# Designing a nanobody against MsrB

The target is peptide methionine sulfoxide reductase MsrB: MDKLEKSLDVWRELLSDERFRICRLGGTERAFSGEYYATSVPGVYHCACCDAPLFDSDAKYDAGCGWPSYFQPVAASALTSRDDYSHGMHRIEVLCARCDAHLGHVFPDGPPPTGLRYCINSASLRLKPRDEG

The starting binder is a nanobody: QVQLQESGGGLVQPGGSLRLSCIASGRTSSILDIGWFRQVPGKERTFVSGINWELGDAYYVNSVKGRFTISRDRAKNTVYLQMNSLKPEDTAVYYCAAVNMNTRREYWGQGTQVTVSS

In silico complex, binder last:
Amino acid sequence: MDKLEKSLDVWRELLSDERFRICRLGGTERAFSGEYYATSVPGVYHCACCDAPLFDSDAKYDAGCGWPSYFQPVAASALTSRDDYSHGMHRIEVLCARCDAHLGHVFPDGPPPTGLRYCINSASLRLKPRDEG
Amino acid sequence: QVQLQESGGGLVQPGGSLRLSCIASGRTSSILDIGWFRQVPGKERTFVSGINWELGDAYYVNSVKGRFTISRDRAKNTVYLQMNSLKPEDTAVYYCAAVNMNTRREYWGQGTQVTVSS
Repeated sequence: MDKLEKSLDVWRELLSDERFRICRLGGTERAFSGEYYATSVPGVYHCACCDAPLFDSDAKYDAGCGWPSYFQPVAASALTSRDDYSHGMHRIEVLCARCDAHLGHVFPDGPPPTGLRYCINSASLRLKPRDEG
Repeated sequence: QVQLQESGGGLVQPGGSLRLSCIASGRTSSILDIGWFRQVPGKERTFVSGINWELGDAYYVNSVKGRFTISRDRAKNTVYLQMNSLKPEDTAVYYCAAVNMNTRREYWGQGTQVTVSS
């Protein structure tokens, strides 16, 4: 896997303040406000930092959470995960496997086929719309 | 775990004002953000404004900036939406929604009707 590494100073120059805060510093997007919270446009969601493909709109669903939600990534190799013990709770953080951008968290309360809910910051994503066909 | 009860809707003339209230009960310490949505019949609910429960940082969609103000009173477990300079296009059912800080699940109130008409 070709890892992409850049210094925080470089990322600060490349990213908007909000994307930098979320993707590089691990912040959380304001609930309900994200560009992709209610989006139904078909396409592939790429990492906002490194442009790696992360989620397909076919996996997007209305999870009843304040952020866009997916039941699986485009491939298992697209994401990495790690334990997150913040806020007195154990959660699983998900990151872009290529550049380590903070994406959000995964929960075991999702729908079939995976049973997983990837709750993802819109600011970590950039949708590339697919042809309507 | 969290129950939300809206009030303050009604009929108002263009240019008028209303204040909506949303009272939260139950496990209110678990609220991360709370906000307002609105829905016109036959259309999807749309986000209007939100506020961080602990810090009080408010945020708005562009169409209501400068006209609407969201605030919260943690002692009363209440969020307010002050709506000024109301327009006919503000007519909708307004819903209060909260997000749990740990699970990120949404909780919704029942809605309150706002009608802006001459």

Residues are numbered sequentially along each chain, not by an antibody scheme. Every structure and binding outcome here is computed, with nothing measured at the bench.

The site on MsrB is mostly loops, including Arg30 to Ser33, Tyr37, Ala63 to Trp67, His87, Met89 and Asp109. Strands contribute Arg91, His105, Phe107, Arg117 and Cys119. The nanobody meets it with all three CDR loops and framework residues Phe37 and Phe47.

Substitutions are always in the binder. Each variant is made from, and compared with, the best design so far, called the parent.

## Variant 1

Problem: Is Tyr59Phe/Ala97Tyr predicted to be the better binder?

Solution: No, it is predicted to be far worse. In the parent, CDR2 Tyr59 lies against target Arg30 and Ser33 and hydrogen-bonds to the backbone of target Ala31, while CDR3 Ala97 touches target Phe32. The variant cannot be placed reliably. Removing the hydroxyl at 59 or crowding position 97 could be responsible.

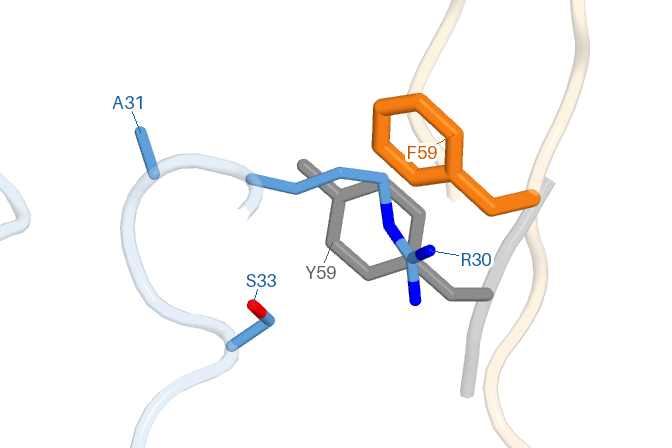
Tyr59Phe beside target Arg30, Ala31 and Ser33, with the old side chain gray, the new one orange and target residues blue. In every panel, a dashed line is a polar contact in that particular model; the discussion ignores those that don't recur across predictions.

## Variant 2

Problem: Is Ala58Glu/Tyr59Gln harmful or helpful to the modelled complex?

Solution: Very harmful, leaving no dependable binding arrangement. Binder Ala58 only grazes target Arg30 in the parent, so Tyr59 has more to lose. Glutamine can hydrogen-bond but lacks tyrosine's ring and reach, although Glu58 may share the blame.

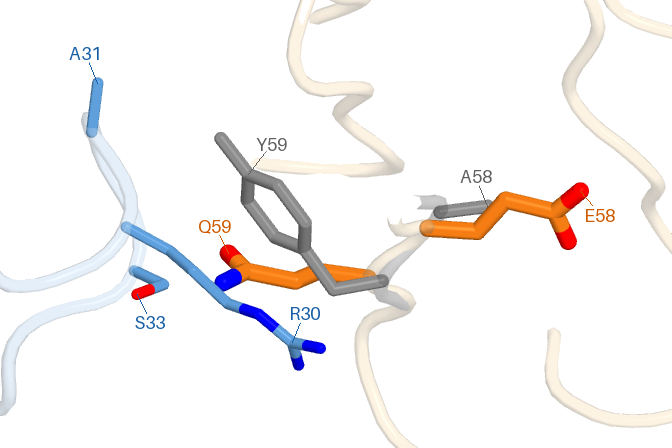
Ala58Glu/Tyr59Gln, laid onto the parent's pose, near target Arg30, Ala31 and Ser33.

## Variant 3

Problem: What is expected to happen to binding with Tyr59Ala?

Solution: Predicted binding decreases sharply, and the binder's placement becomes uncertain. This substitution isolates position 59. Alanine removes both ring and hydroxyl, suggesting that the complex depends on tyrosine's hold on the target loop from Arg30 to Ser33.

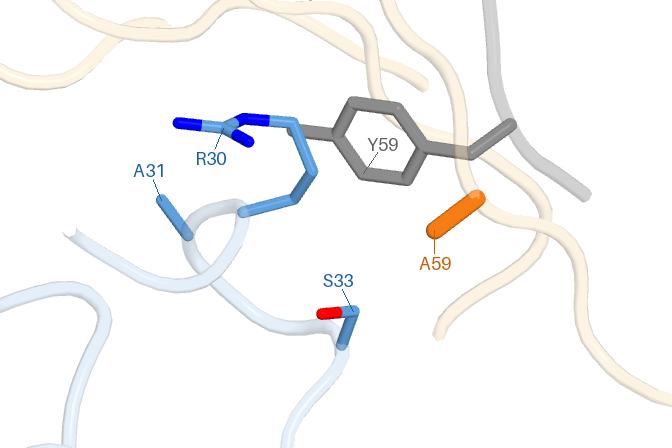
Tyr59Ala beside target Arg30, Ala31 and Ser33.

## Variant 4

Problem: What is the expected binding outcome of Leu32Asn/Asp33Glu?

Solution: Likely severely impaired, with no trustworthy complex. In the parent's CDR1, Leu32 rests on target Trp67, and Asp33 touches target Ala31 and hydrogen-bonds to its backbone. Asparagine may be too polar for the tryptophan, or glutamate too long for that bond.

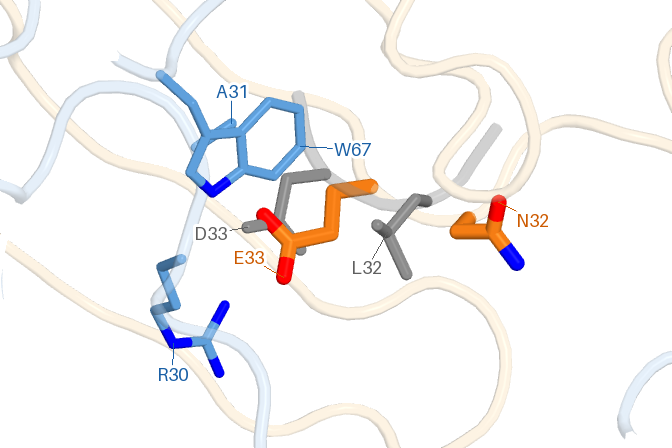
Leu32Asn/Asp33Glu near target Arg30, Ala31 and Trp67.

## Variant 5

Problem: Does Tyr59Glu/Arg104Ser reduce predicted affinity?

Solution: Yes, it seems to fall steeply, and no convincing arrangement emerges. The parent's CDR3 Arg104 hydrogen-bonds to target Thr28 and contacts Trp67 and Cys119, but sits near the target's similarly charged Arg91. Serine removes that charge along with most of the side chain. Losing binder Tyr59 could explain the result by itself, so this says little about position 104.

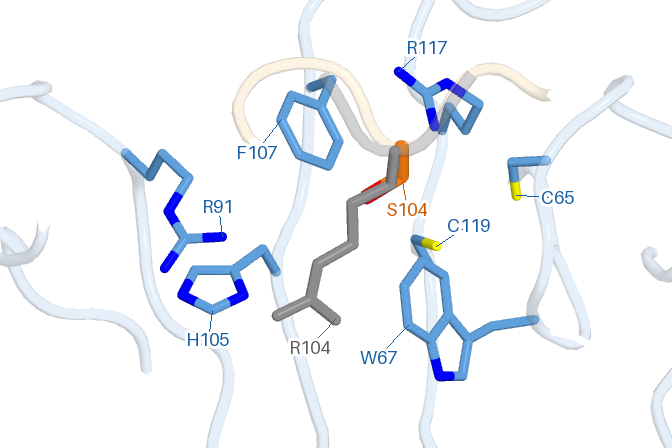
Arg104Ser among target residues including Trp67, Arg91 and Cys119.

## Variant 6

Problem: Does predicted binding drop with Met101Glu/Asn102Asp?

Solution: No, it climbs. In CDR3, Met101 only brushes target Arg91, whereas Glu101 lies against target His87 and Met89, hydrogen-bonds to His87 and makes a backbone hydrogen bond to Arg91. Binder Asp102 keeps asparagine's contact with Met89, and binder Val99 gains one with target Ala31. Negative charge plausibly suits the neighborhood of Arg91, though neither substitution is tested alone. This variant becomes the parent.

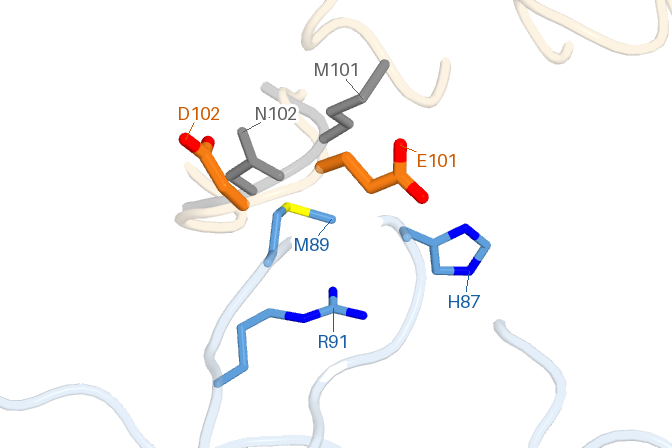
Met101Glu/Asn102Asp beside target His87, Met89 and Arg91.

## Variant 7

Problem: Is Ile34Val/Leu55Ser predicted to be the better binder?

Solution: Yes, it is predicted to be better. Neither Ile34 in CDR1 nor Leu55 in CDR2 contacts the target consistently. Afterwards, Val34 just reaches target Phe32 and Ser55 still makes no lasting contact. Elsewhere, binder Asp57 gains a salt bridge with target Arg30, while binder Val99 leaves target Ala31. The benefit may be indirect, through loop positioning. Both substitutions are carried forward.

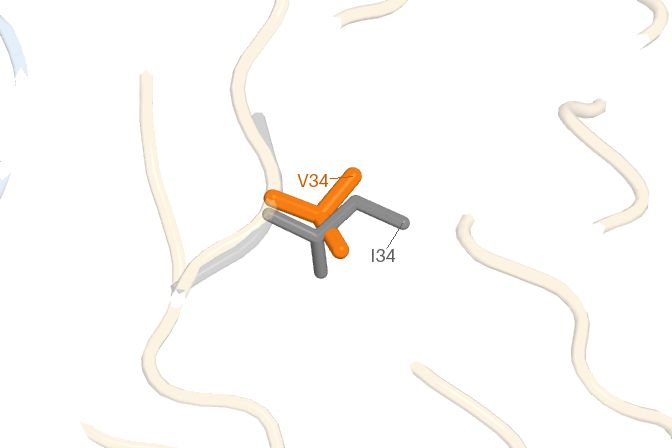
Ile34Val, with no target residue close enough to be drawn.

## Variant 8

Problem: Is Asp102Tyr harmful or helpful to the modelled complex?

Solution: Neither; it is roughly neutral. Tyrosine contacts target Met89 as aspartate does, suggesting that this position needs no charge. Binder Glu101 loses its contact with Met89, and binder Arg104 its backbone hydrogen bond to target Arg117, at no evident net cost. The parent keeps Asp102.

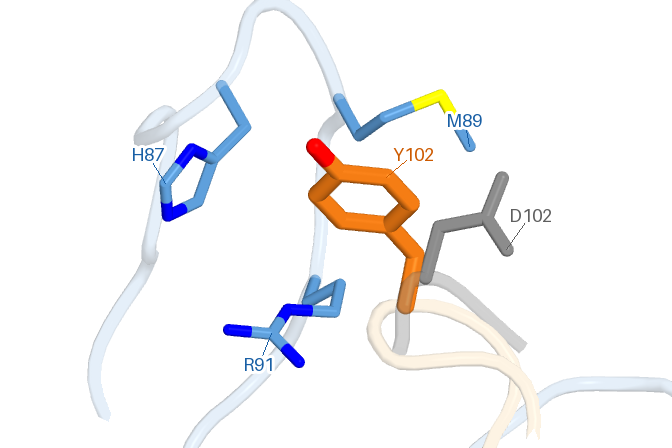
Asp102Tyr near target His87, Met89 and Arg91.

## Variant 9

Problem: What is expected to happen to binding with Tyr59Ser/Ala97Val?

Solution: Predicted binding decreases greatly, with no reliable placement. Serine retains a hydroxyl but is probably too short to reach the target's Ala31 backbone. Valine adds bulk beside target Phe32, but its effect cannot be separated from the loss of tyrosine.

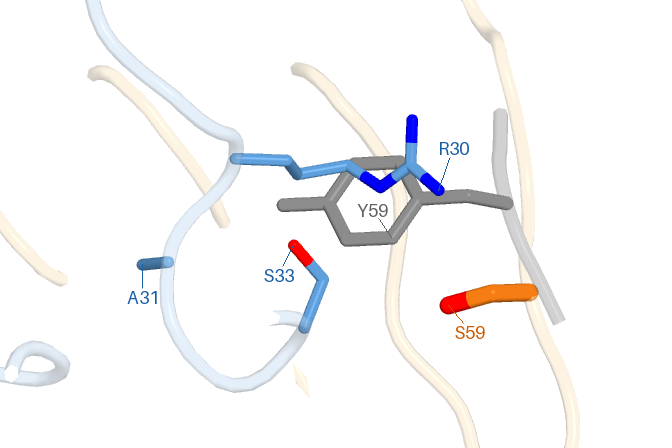
Tyr59Ser beside target Arg30, Ala31 and Ser33.

## Variant 10

Problem: What is the expected binding outcome of Tyr59Arg/Glu106Lys?

Solution: Likely badly impaired, and the binder finds no credible position. The parent's CDR3 Glu106 nestles against target Phe32 and Gly64 to Gly66, hydrogen-bonding to target Tyr37 and the backbones of Gly64 and Gly66. Lysine's side chain cannot accept hydrogen bonds, and arginine at 59 brings positive charge toward target Arg30. Either change could be enough.

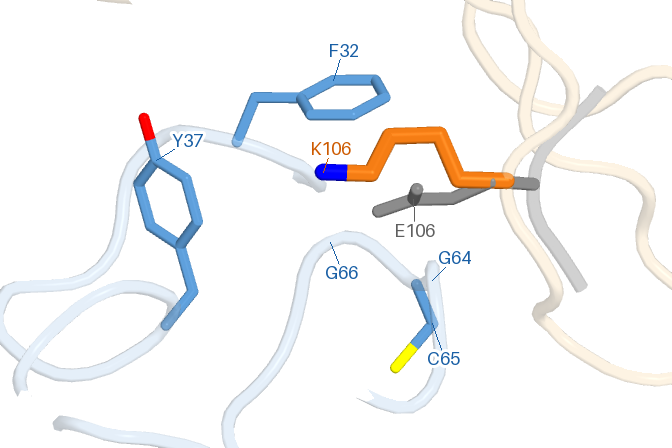
Glu106Lys beside target Phe32, Tyr37 and Gly64 to Gly66.

## Variant 11

Problem: Does Asp57Glu/Ala58Asn reduce predicted affinity?

Solution: Yes, it seems to decrease. In CDR2, Glu57 preserves aspartate's salt bridge with target Arg30, while Asn58 loses alanine's faint contact with it. These small differences do not clearly explain the decline, and the parent is retained.

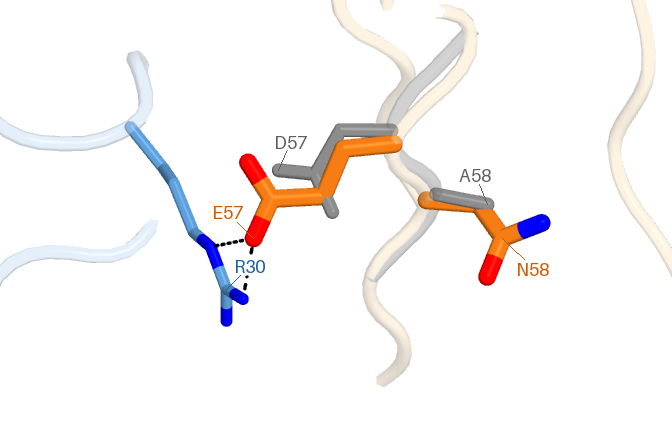
Asp57Glu/Ala58Asn near target Arg30.

## Variant 12

Problem: Does predicted binding drop with Thr103Val?

Solution: No, it holds steady. This CDR3 position hydrogen-bonds to target Arg117 through its backbone, which similarly shaped valine also does, so the hydroxyl appears dispensable. Binder Arg105 stops leaning on Arg117 with little apparent effect. Thr103 stays.

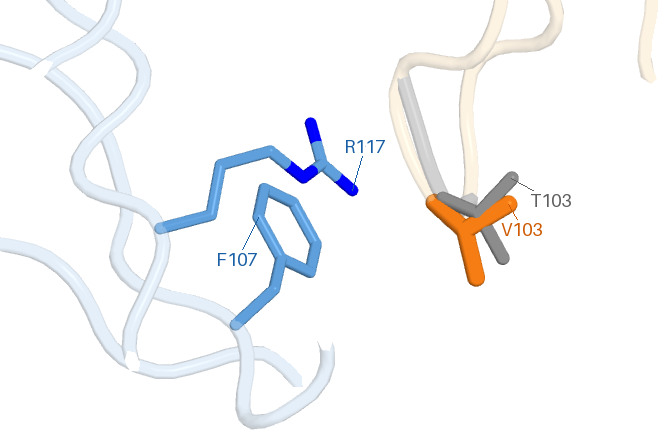
Thr103Val near target Phe107 and Arg117.

## Variant 13

Problem: Is Leu32Phe predicted to be the better binder?

Solution: No, it is predicted to be comparable. Phenylalanine keeps leucine's contact with target Trp67 and also reaches target Thr28. There seems to be room for a larger nonpolar side chain, but no reward for it. The parent keeps Leu32.

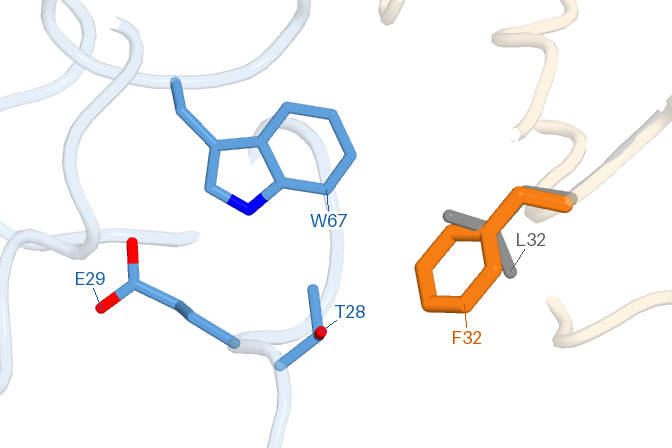
Leu32Phe near target Thr28, Glu29 and Trp67.

## Variant 14

Problem: Is Leu32Ile/Glu106Arg harmful or helpful to the modelled complex?

Solution: Strongly harmful, with no well-defined complex. Isoleucine remains nonpolar where leucine meets target Trp67, though it branches differently. Arginine is the likelier culprit, putting a long, positive side chain where glutamate bonds to target Tyr37 and the Gly66 backbone. The pairing leaves this unproven.

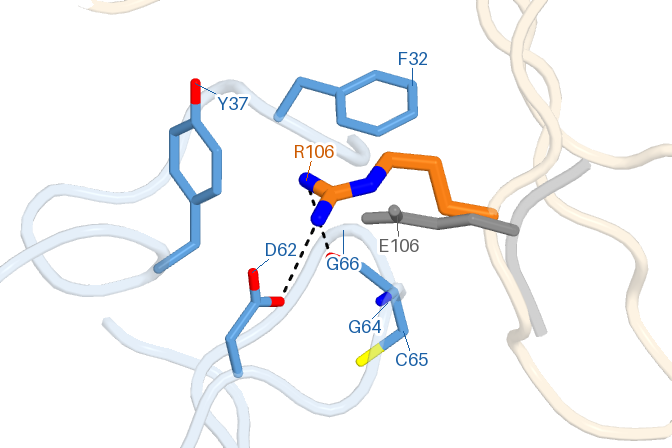
Glu106Arg near target Phe32, Tyr37, Asp62 and Gly64 to Gly66.

## Variant 15

Problem: What is expected to happen to binding with Tyr59Met/Glu101Val?

Solution: Predicted binding falls a long way, and the arrangement is unresolved. Methionine offers nonpolar bulk but no hydroxyl for the target's Ala31 backbone. Valine removes the charge from binder Glu101, which in the parent contacts target Met89 and makes a backbone hydrogen bond to Arg91. Losing tyrosine may again be sufficient.

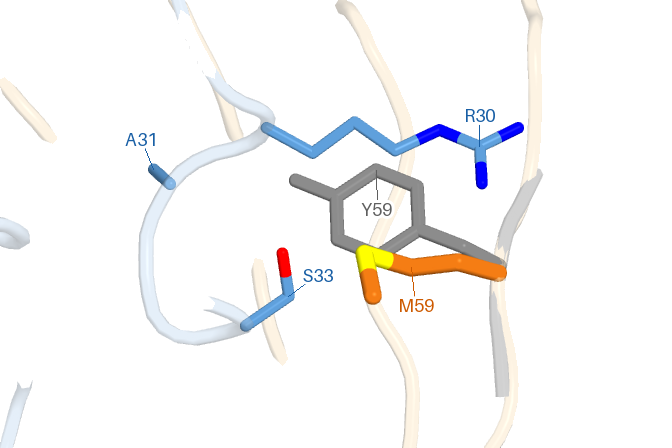
Tyr59Met, laid onto the parent's pose, near target Arg30, Ala31 and Ser33.

## Variant 16

Problem: What is the expected binding outcome of Glu101Tyr/Asp102Leu?

Solution: Likely impaired. Binder Tyr101 keeps the backbone bond to target Arg91 but rests on His87 instead of Met89, while Leu102 still touches Met89. Binder Arg104 loses its backbone bond to target Arg117, although that loss is tolerated with Asp102Tyr. Removing both negative charges near Arg91 may be the cost, and the parent stands.

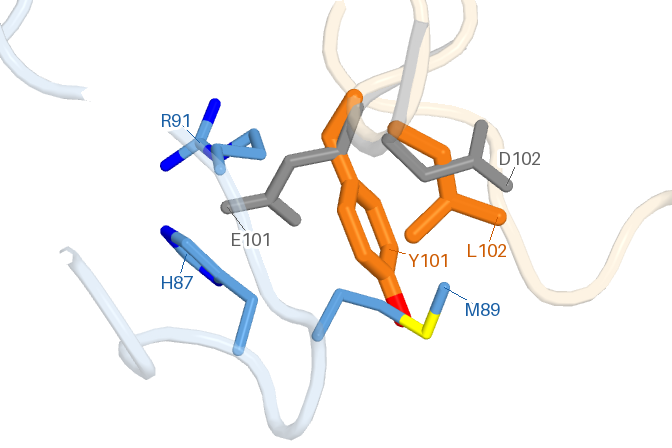
Glu101Tyr/Asp102Leu beside target His87, Met89 and Arg91.

## Variant 17

Problem: Does Arg104Glu reduce predicted affinity?

Solution: No, it seems to increase. In the parent, Arg104 contacts target Trp67 and Phe107 and makes a backbone hydrogen bond to Arg117, but faces the positive charge of target Arg91. Glutamate keeps those contacts and forms a salt bridge with Arg91. It also lies against target Cys119 and His105, hydrogen-bonding to the histidine. Turning repulsion into attraction probably explains the gain. This variant becomes the parent.

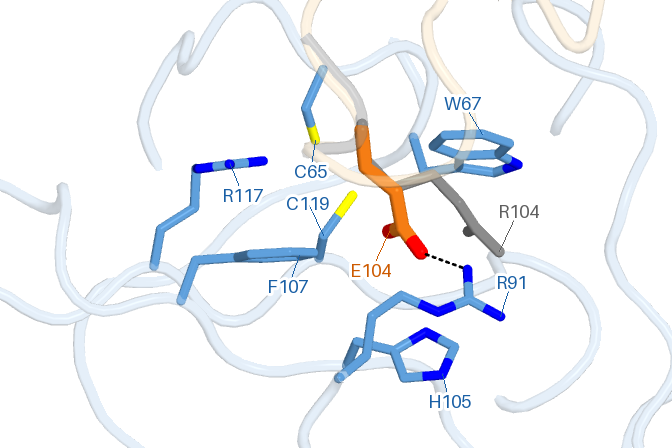
Arg104Glu among target residues including Trp67, Arg91, His105, Phe107 and Cys119.

## Variant 18

Problem: Does predicted binding drop with Ala98Leu/Glu106Ile?

Solution: Yes, it drops heavily. Binder Ile106 still meets target Phe32 and Gly64 to Gly66 and keeps the backbone bond to Gly64, but the hydrogen bonds to target Tyr37 and Gly66 disappear. In CDR3, Leu98 loses alanine's light touch on target Phe32, and framework Phe47 parts from target Ser33. Filling position 106 without polar bonds seems insufficient, though Leu98 may contribute.

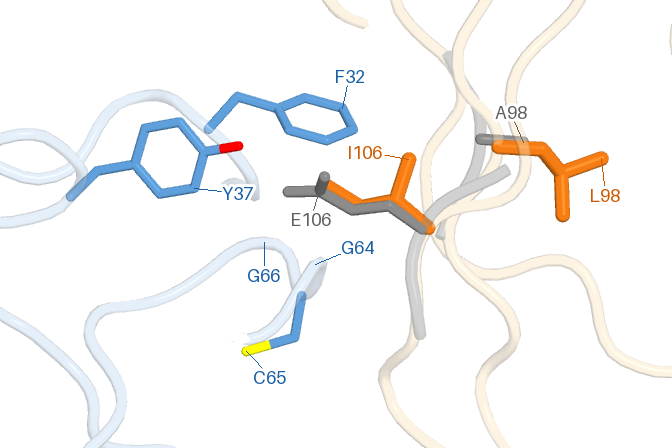
Ala98Leu/Glu106Ile near target Phe32, Tyr37 and Gly64 to Gly66.

## What this target wants

The best design is variant 17, carrying Ile34Val/Leu55Ser/Met101Glu/Asn102Asp/Arg104Glu. It is predicted to bind far better than the start, with a confidently modelled interface.

Its sequence is: QVQLQESGGGLVQPGGSLRLSCIASGRTSSILDVGWFRQVPGKERTFVSGINWESGDAYYVNSVKGRFTISRDRAKNTVYLQMNSLKPEDTAVYYCAAVNEDTEREYWGQGTQVTVSS

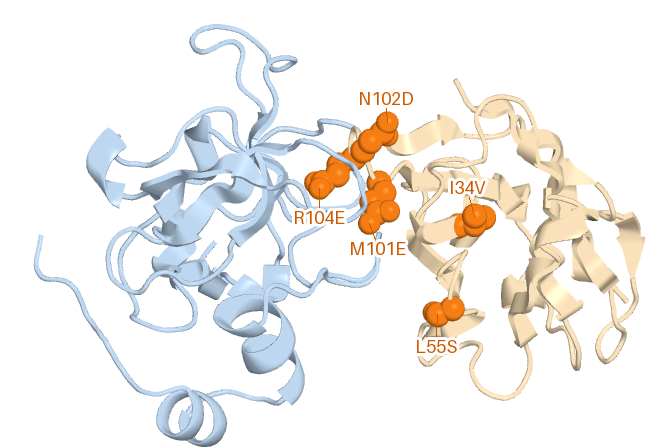
The final complex, with the target pale blue, the binder pale orange and side chains that differ from the start as orange spheres.

The predictions favor tyrosine at binder position 59, against the target's Arg30 to Ser33 loop, and glutamate at 106, bonded to target Tyr37 and the Gly66 backbone. Every variant replacing either fares far worse, although only Tyr59Ala isolates the effect. Near target Arg91 they favor negative charge, most clearly Glu104 and probably Glu101.

The modelled interface also uses binder Phe37, Phe47, Ala97 and Val99 around target Phe32. Binder Asp33 bonds to the target's Ala31 backbone, while binder Asp57 and Arg105 form salt bridges with target Arg30 and Asp109, respectively. None of these is tested alone. Binder position 32 accepts leucine or phenylalanine against target Trp67, 102 accepts aspartate or tyrosine, and 103 accepts threonine or valine.

The predictions argue against removing binder Tyr59, putting positive or nonpolar side chains at 106, and placing positive charge at 104, opposite the target's Arg91.